Designing a minibinder against RsbW

How can a small helical protein grip a surface where charged side chains sit among oily ones? Burying the oily groups is favorable, but a charge that loses its water needs a partner. Here the surface belongs to the serine-protein kinase RsbW from the Bacteroidota/Chlorobiota group, and the binder has 72 residues.

Target sequence: MEKINKIRVSSSTKNLAKLRNFIEKNAIDSGIDDSTINQIIMSVDEACTNIIKHAHKFNENETIDVETKSDKGQFKIILMYKGKGFDPNDLSSPDMKEYFNNFKVGGLGVPIMKKFMNKIEYVRLNSDKNFLTLIKYL

Starting binder: MKIFEKYRKKPLTRKEIAKAFVEMLVEEMGVPKKEAKKIAKAFFKRYSYLDGDLKRLYQIGLLYLTLYEAAR

Here is the predicted structure of the unmutated complex.
């Protein structure tokens, strides 16, 4: 039986520690080793930082809902948020080009999610709800 | 990595993690030291929420450097 774990955090970088602990606990409970946990944490941190900056524009009244699922040899992190979305698989979009360029020089200019996660799914519903799913094969 | 071995033998402080991070950029990747220090400053500011978990901070630092090398 798959166990679904959920948390809601306000859109603030101060909450990344809380989210990291949530992800780590659920990944450990799913038998995932430390190296893979770190890859997942970096990917989720990058995704959340982009949501905070670009979708929510640092408005801490906004929220990010996070779910984990461990099923069929996969560990999934589902990020649900309102506002402007971005599809990491569509590098041709103006938003993704700007995002990639901003992370190039001397810092966090690498699309961490695409490097460390086996699959990334993005779905936009009702014109204002975004679901970004990060999938790690176990 | 020899730098990795140097730091695994004792508990690491935040300063030692930062030093190891800079040393890896300089010695493993050939980044000028002044630039390496700027990169380290940005990384540790970005991941300051991990200051209470130095083992994790070090491990994520190593992963970040892997991404940095691949992107150059």
């Amino acid at each position: 039986m798959e166990k679904i774990n959920k948390i809601r955090v306000s859109s603030s970088t101060k909450n990344l520690a809380k989210l990291r602990n949530f992800i780590e606990k659920n990944a450990i409970d799913s038998g995932i080793d430390d190296s893979t946990i770190n890859q997942i944490i970096m990917s989720v941190d990058e995704a959340c930082t982009n949501i905070i900056k670009h979708a929510h524009k640092f408005n801490e009244n906004e929220t990010i809902d996070v779910e984990t699922k461990s099923d069929k040899g996969q560990f999934k992190i589902i990020l649900m948020y309102k506002g402007k979305g971005f599809d990491p698989n569509d590098l041709s979009s103006p938003d993704m080009k700007e995002y990639f360029n901003n992370f190039k020089v001397g810092g966090l200019g690498v699309p961490i999610m695409k490097k460390f996660m086996n699959k990334i799914e993005y779905v936009r519903l009702n014109s204002d709800k975004n679901f970004l799913t990060l999938i790690k094969y176990l | 990595m020899k730098i990795f071995e140097k730091y695994r033998k004792k508990p690491l402080t935040r300063k030692e993690i930062a030093k190891a991070f800079v040393e890896m950029l300089v010695e493993e990747m050939g980044v000028p030291k002044k630039e390496a220090k700027k990169i380290a400053k940005a990384f540790f500011k970005r991941y300051s929420y991990l200051d209470g978990d130095l083992k994790r901070l070090y491990q994520i630092g190593l992963l970040y450097l892997t991404l940095y090398e691949a992107a150059r």

All structures and verdicts come from computed predictions of the interface, not from measurements. Each variant mutates the current lead, the best binder so far, and is compared with it. Mutations carry forward only when a variant becomes the lead.

1. Problem: The starting binder has no reliable pose, so its contacts are unknown. What follows from Y to H at position 49, in helix 3, with R to W at position 56, in helix 4? Solution: The pair is predicted to be highly beneficial and gives a new lead. Binder H49 hydrogen-bonds to target D45 and touches target T13 and T49, while W56 lies against target R20, E24, N38 and I41. Both rings plausibly help seat the binder, though their shares cannot be separated here.

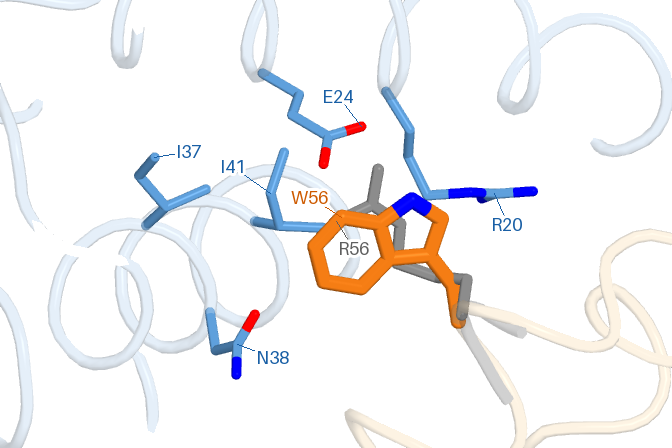
R to W at position 56 near target R20, E24, N38 and I41, with the old binder laid onto the new pose (old side chain gray, new orange, target residues blue). The close-ups each come from a single predicted structure, whose polar contacts are dashed; the text follows the consensus of the predictions, so the two can differ.

2. Problem: Binder R46 forms a salt bridge with target E46 and contacts target F103 and the G107 backbone. Binder I60 touches target M42, and A71 touches target M96 and F100. How do R to M at position 46, I to L at 60 and A to E at 71 fare? Solution: A much weaker binder is expected, with no dependable pose. Removing a salt bridge and putting a charge beside oily residues could each contribute.

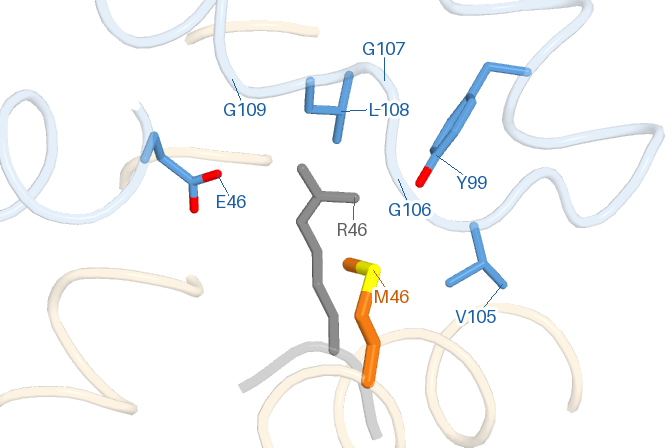
R to M at position 46, with target E46, V105 and G107.

3. Problem: Binder I39, in helix 3, makes no lasting target contact. What does I to L at position 39 do? Solution: It is predicted to be neutral and is not kept. L39 reaches target F103, and the backbone hydrogen bond from binder R46 moves from target G107 to G106. An added contact need not bring a gain.

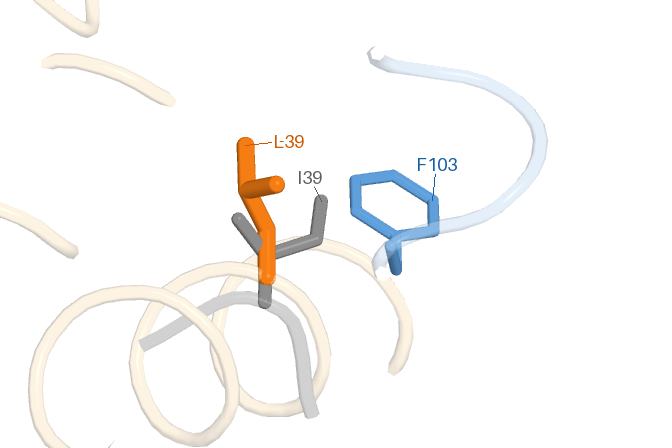
I to L at position 39, with target F103.

4. Problem: Binder W56 rests on target R20, E24, N38 and I41, and binder Q59 hydrogen-bonds to target N38. What about W to L at position 56 with Q to V at 59? Solution: This is a far poorer predicted binder, and its placement becomes uncertain. Leucine covers less surface than tryptophan, and valine's side chain cannot hydrogen-bond; either may matter.

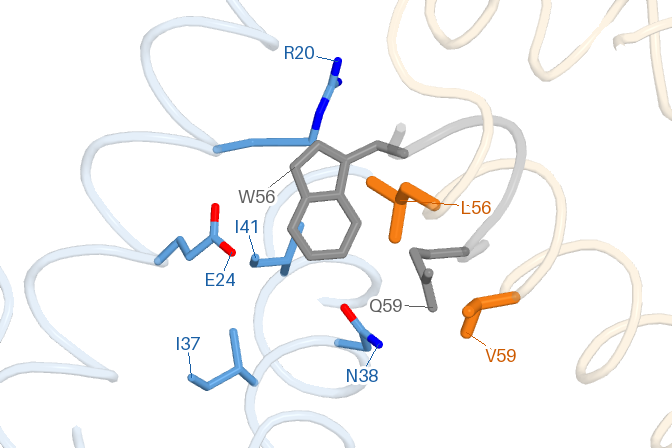
W to L at position 56 and Q to V at 59, with target R20, E24, N38 and I41.

5. Problem: Binder L50, in helix 3, leans on target R20. What is the effect of L to E at position 50? Solution: The mutation is predicted to be strongly deleterious. E50 meets target K14 instead, without a salt bridge. Binder H49 loses packing against target D45 and T49, and W56 against target N38, suggesting that leucine helps hold this end in place.

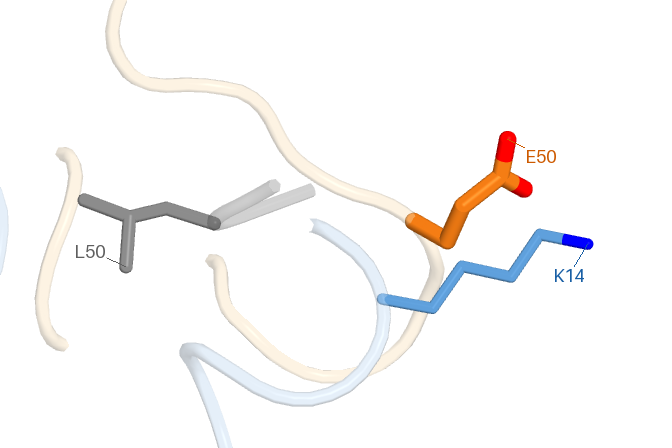
L to E at position 50 near target K14, with the old binder laid onto the new pose.

6. Problem: Binder L50 touches target R20, and Y64, in helix 4, touches target F100 and F103. What comes of L to Y at position 50 with Y to M at 64? Solution: Binding is expected to be much weaker, and no trustworthy pose emerges. The added bulk at 50, the lost ring at 64, or both may be responsible.

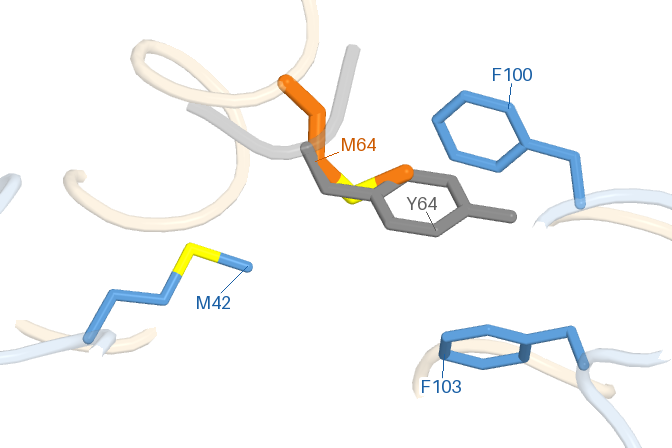
Y to M at position 64 near target M42, F100 and F103, with the variant laid onto the earlier pose.

7. Problem: Binder Q59 hydrogen-bonds to target N38. How does Q to R at position 59 compare? Solution: The variant is a better predicted binder and takes the lead. R59 stays against target N38 and forms a salt bridge with target E24, probably because arginine combines reach with positive charge. Elsewhere, binder I39 meets target F103, and R46 moves its backbone hydrogen bond to target V105.

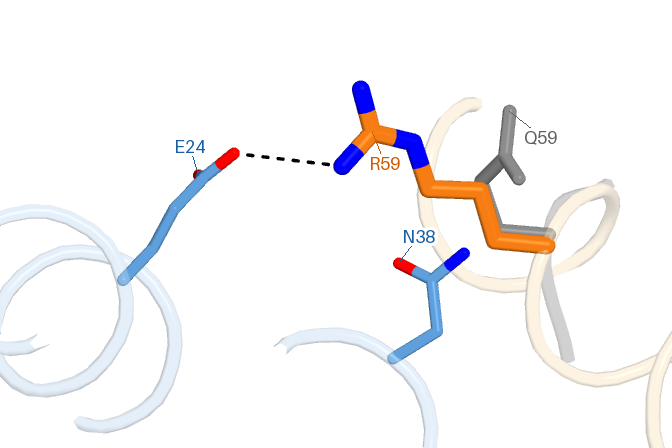
Q to R at position 59, with target E24 and N38.

8. Problem: Binder I39 now touches target F103, while Y58 and A70, in helix 4, have no regular partners. What happens with I to L at position 39, Y to F at 58 and A to E at 70? Solution: A stronger binder is expected, and all three mutations enter the current lead. E70 forms a salt bridge with target K115, L39 and A42 of the binder meet target F103, and F58 remains unengaged. The salt bridge is a plausible cause, but it is not tested alone.

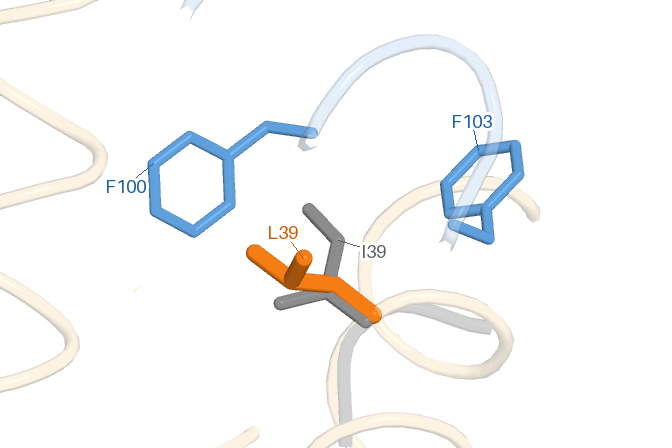
I to L at position 39, with target F100 and F103.

9. Problem: Binder K45 touches target V105. Binder L63 fits against target N38, Q39, M42 and F116, and L67 against target F100, I112, K115 and F116. What results from K to R at position 45 and L to F at both 63 and 67? Solution: The set is predicted to be very deleterious. F63 keeps its neighbors, but F67 loses target I112, and binder R45 and R46 both leave target V105. The rings may be too bulky, although the mutation at 45 could also contribute.

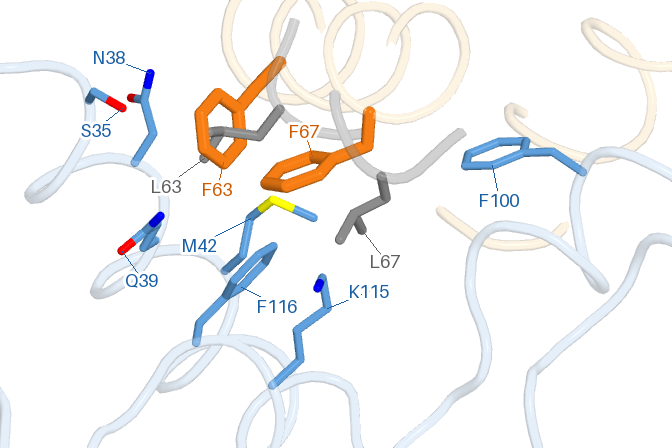
L to F at positions 63 and 67, with target M42, F100, K115 and F116.

10. Problem: Binder Y47 hydrogen-bonds to and lies against target E46, while E70 pairs with target K115. How do Y to N at position 47 and E to W at 70 perform? Solution: They make a much poorer predicted binder. N47 hardly reaches target E46, and W70 rests on target M96 and K115 with no salt bridge. The new packing apparently cannot replace the lost polar interactions.

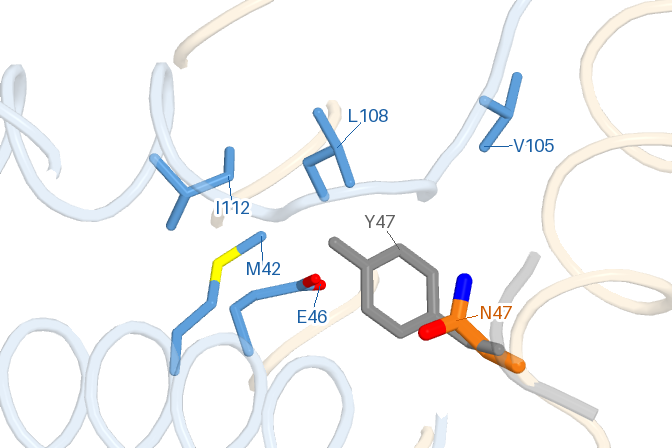
Y to N at position 47, with target M42, E46 and L108.

11. Problem: Binder E35, in helix 3, touches target F103. What does E to F at position 35 change? Solution: The predicted effect is neutral, so the lead stands. F35 contacts target N101 and F103, and binder L39 gains target F100. The contacts do not explain why this extra packing earns nothing.

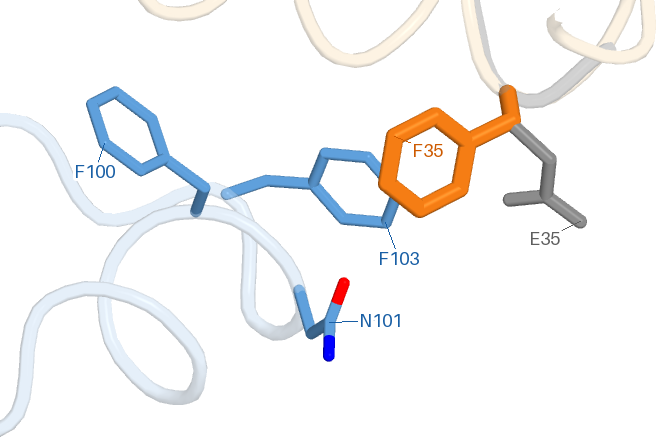
E to F at position 35, with target F100, N101 and F103.

12. Problem: Binder A42 touches target F103. Binder D53, in a loop, and K55, in helix 4, form salt bridges with target R20 and E24, respectively. What about A to R at position 42, D to E at 53 and K to Y at 55? Solution: Expect a far weaker binder. R42 hydrogen-bonds to the backbone of target Y99 and F100, E53 keeps its salt bridge, and Y55 offers target E24 only a hydrogen bond. Binder E35 and L39 lose target F103, so crowding by arginine is one possible cause.

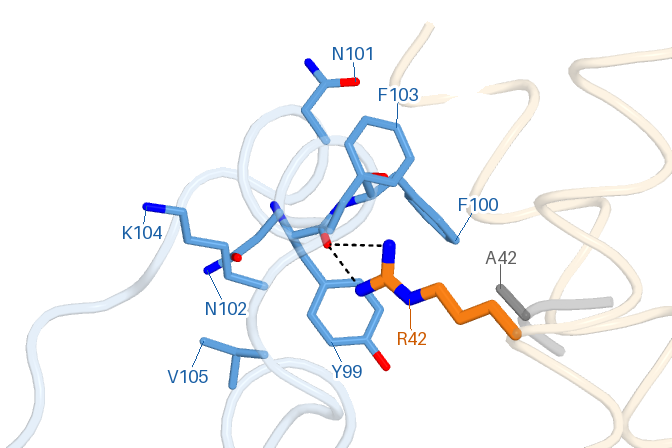
A to R at position 42, with target Y99, F100 and F103.

13. Problem: Binder K55 pairs with target E24, and W56 spans target R20, E24, N38 and I41. What follows from K to R at position 55 with W to V at 56? Solution: The combination is predicted to be severely deleterious. R55 preserves the salt bridge, but V56 reaches only target R20. Lost ring surface is the likelier explanation, though it is not isolated.

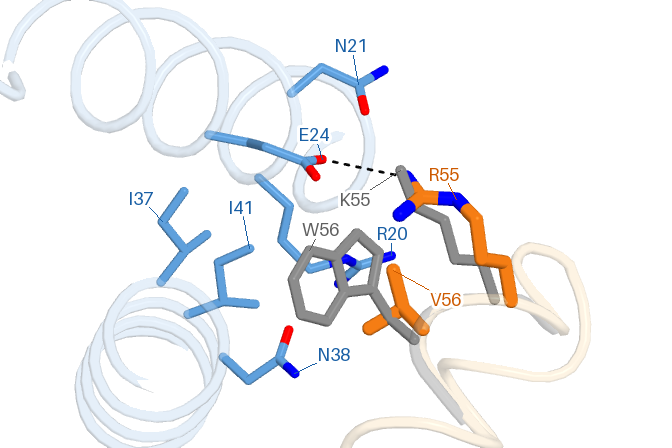
K to R at position 55 and W to V at 56, with target R20, E24, N38 and I41.

14. Problem: Binder K38, in helix 3, lies against target F103. How does K to M at position 38 fare? Solution: It is predicted to be neutral and is left behind. M38 makes the same contact, suggesting that the long side chain matters here more than its charge.

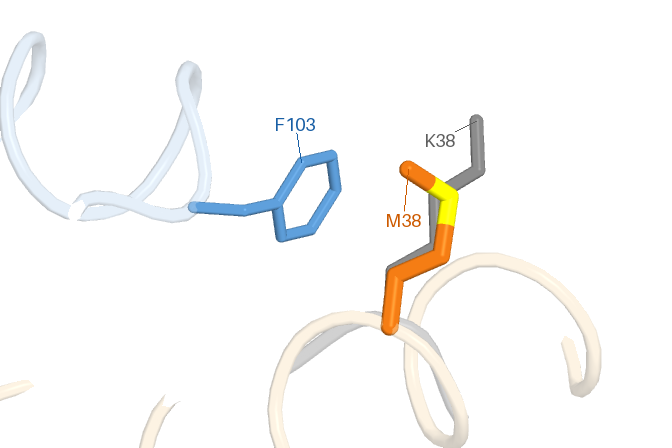
K to M at position 38, with target F103.

15. Problem: Binder W56 covers target R20, E24, N38 and I41. What does W to R at position 56 do alone? Solution: The result is a poorer predicted binder. R56 forms a salt bridge with target E24 and a hydrogen bond with target N21, but sits close to the positive target R20 and loses target N38. Repulsion and lost packing probably outweigh the gains.

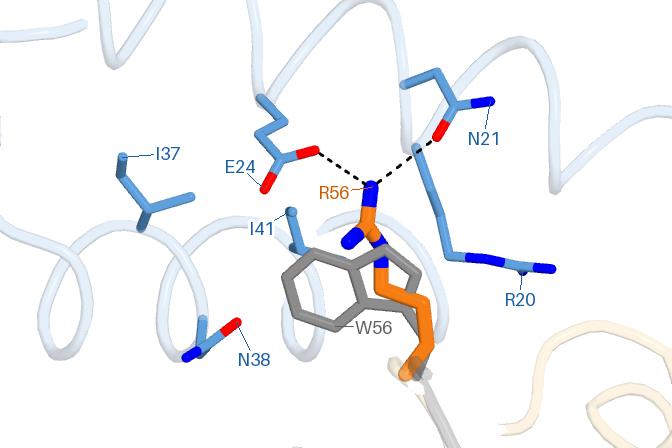
W to R at position 56, with target R20, N21, E24 and I41.

16. Problem: Binder Y64 now contacts target F100 and L108. What is the effect of Y to I at position 64? Solution: This variant is expected to bind more weakly. I64 touches target M42, Y99 and F100, while binder E35 and K38 lose target F103 and K45 loses target V105. The larger tyrosine may hold this target loop in a more favorable arrangement.

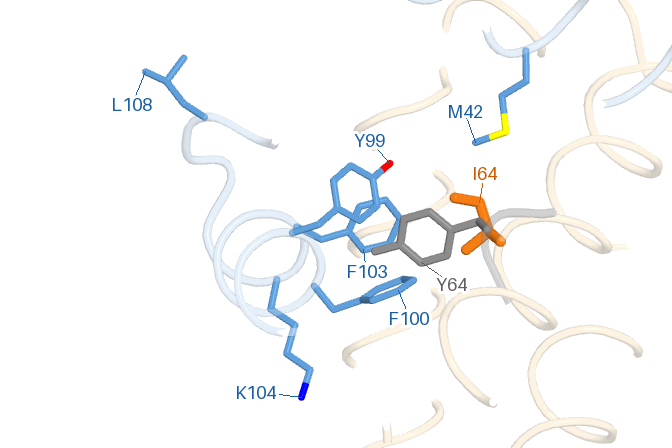
Y to I at position 64, with target M42, Y99, F100 and L108.

17. Problem: Binder K38 touches target F103, R59 pairs with target E24, and A71 nestles against target M96 and F100. What comes of K to R at position 38, R to Q at 59 and A to M at 71? Solution: A much poorer predicted binder results, without a settled pose. Glutamine undoes the gain of variant 7, but an earlier lead held a pose with it, so the other mutations probably contribute.

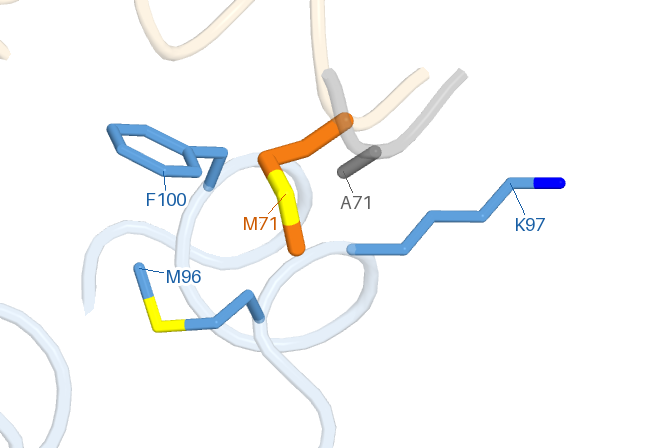
A to M at position 71, with target M96, K97 and F100.

18. Problem: Binder L39 touches target F103, R46 engages target E46, V105 and L108, and E70 pairs with target K115. How do L to I at position 39, R to E at 46 and E to D at 70 compare? Solution: Together they are predicted to be deleterious. D70 retains its salt bridge, and I39 only grazes target F103. The binder's new E46 touches target V105 and G106 but loses both the salt bridge and the backbone hydrogen bond, making charge reversal the main suspect.

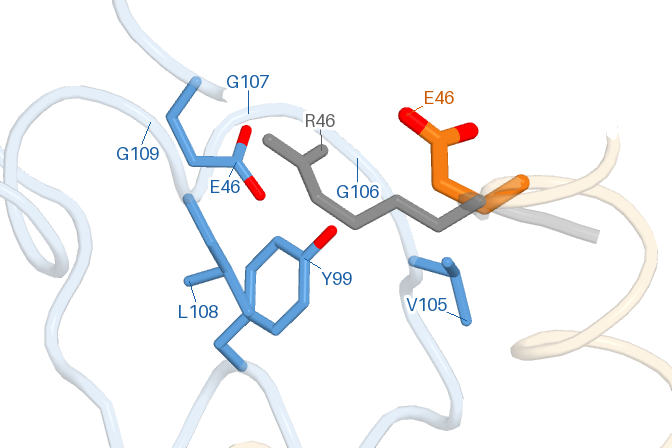
R to E at position 46, with target E46, V105 and G106.

The best design overall is variant 8, a far better predicted binder than the start, with a confidently modelled interface. It carries L39, H49, W56, F58, R59 and E70.

Final binder: MKIFEKYRKKPLTRKEIAKAFVEMLVEEMGVPKKEAKKLAKAFFKRYSHLDGDLKWLFRIGLLYLTLYEEAR

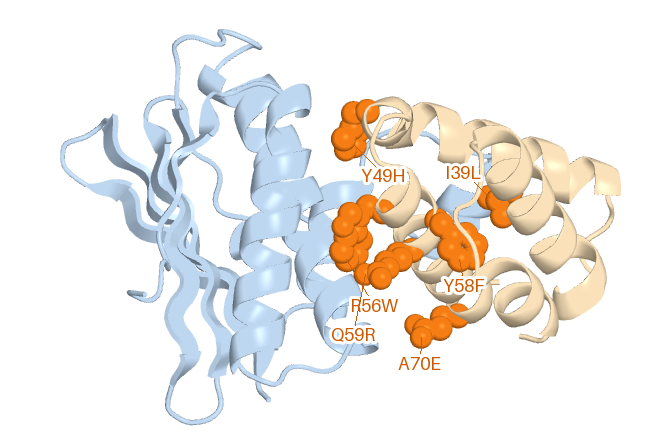
The final complex, with the target pale blue, the binder pale orange and side chains that differ from the start as orange spheres.

What does this target want? The predictions favor an interface carried by binder helices 3 and 4. Single mutations support tryptophan at 56 across target R20, E24, N38 and I41, arginine at 59 facing target E24, tyrosine at 64 beside target F100, and leucine over glutamate at 50. Grouped mutations suggest, less firmly, histidine at 49 for target D45, arginine at 46 and tyrosine at 47 for target E46, and glutamate at 70 for target K115. They also point to leucines at 63 and 67 against target F116, and small residues at 42 and 71. Binder positions 35, 38 and 39, around target F103, tolerate the single substitutions tried. The predictions argue against shrinking the rings at 56 and 64, crowding snug positions, and placing like charges near target R20 or E46.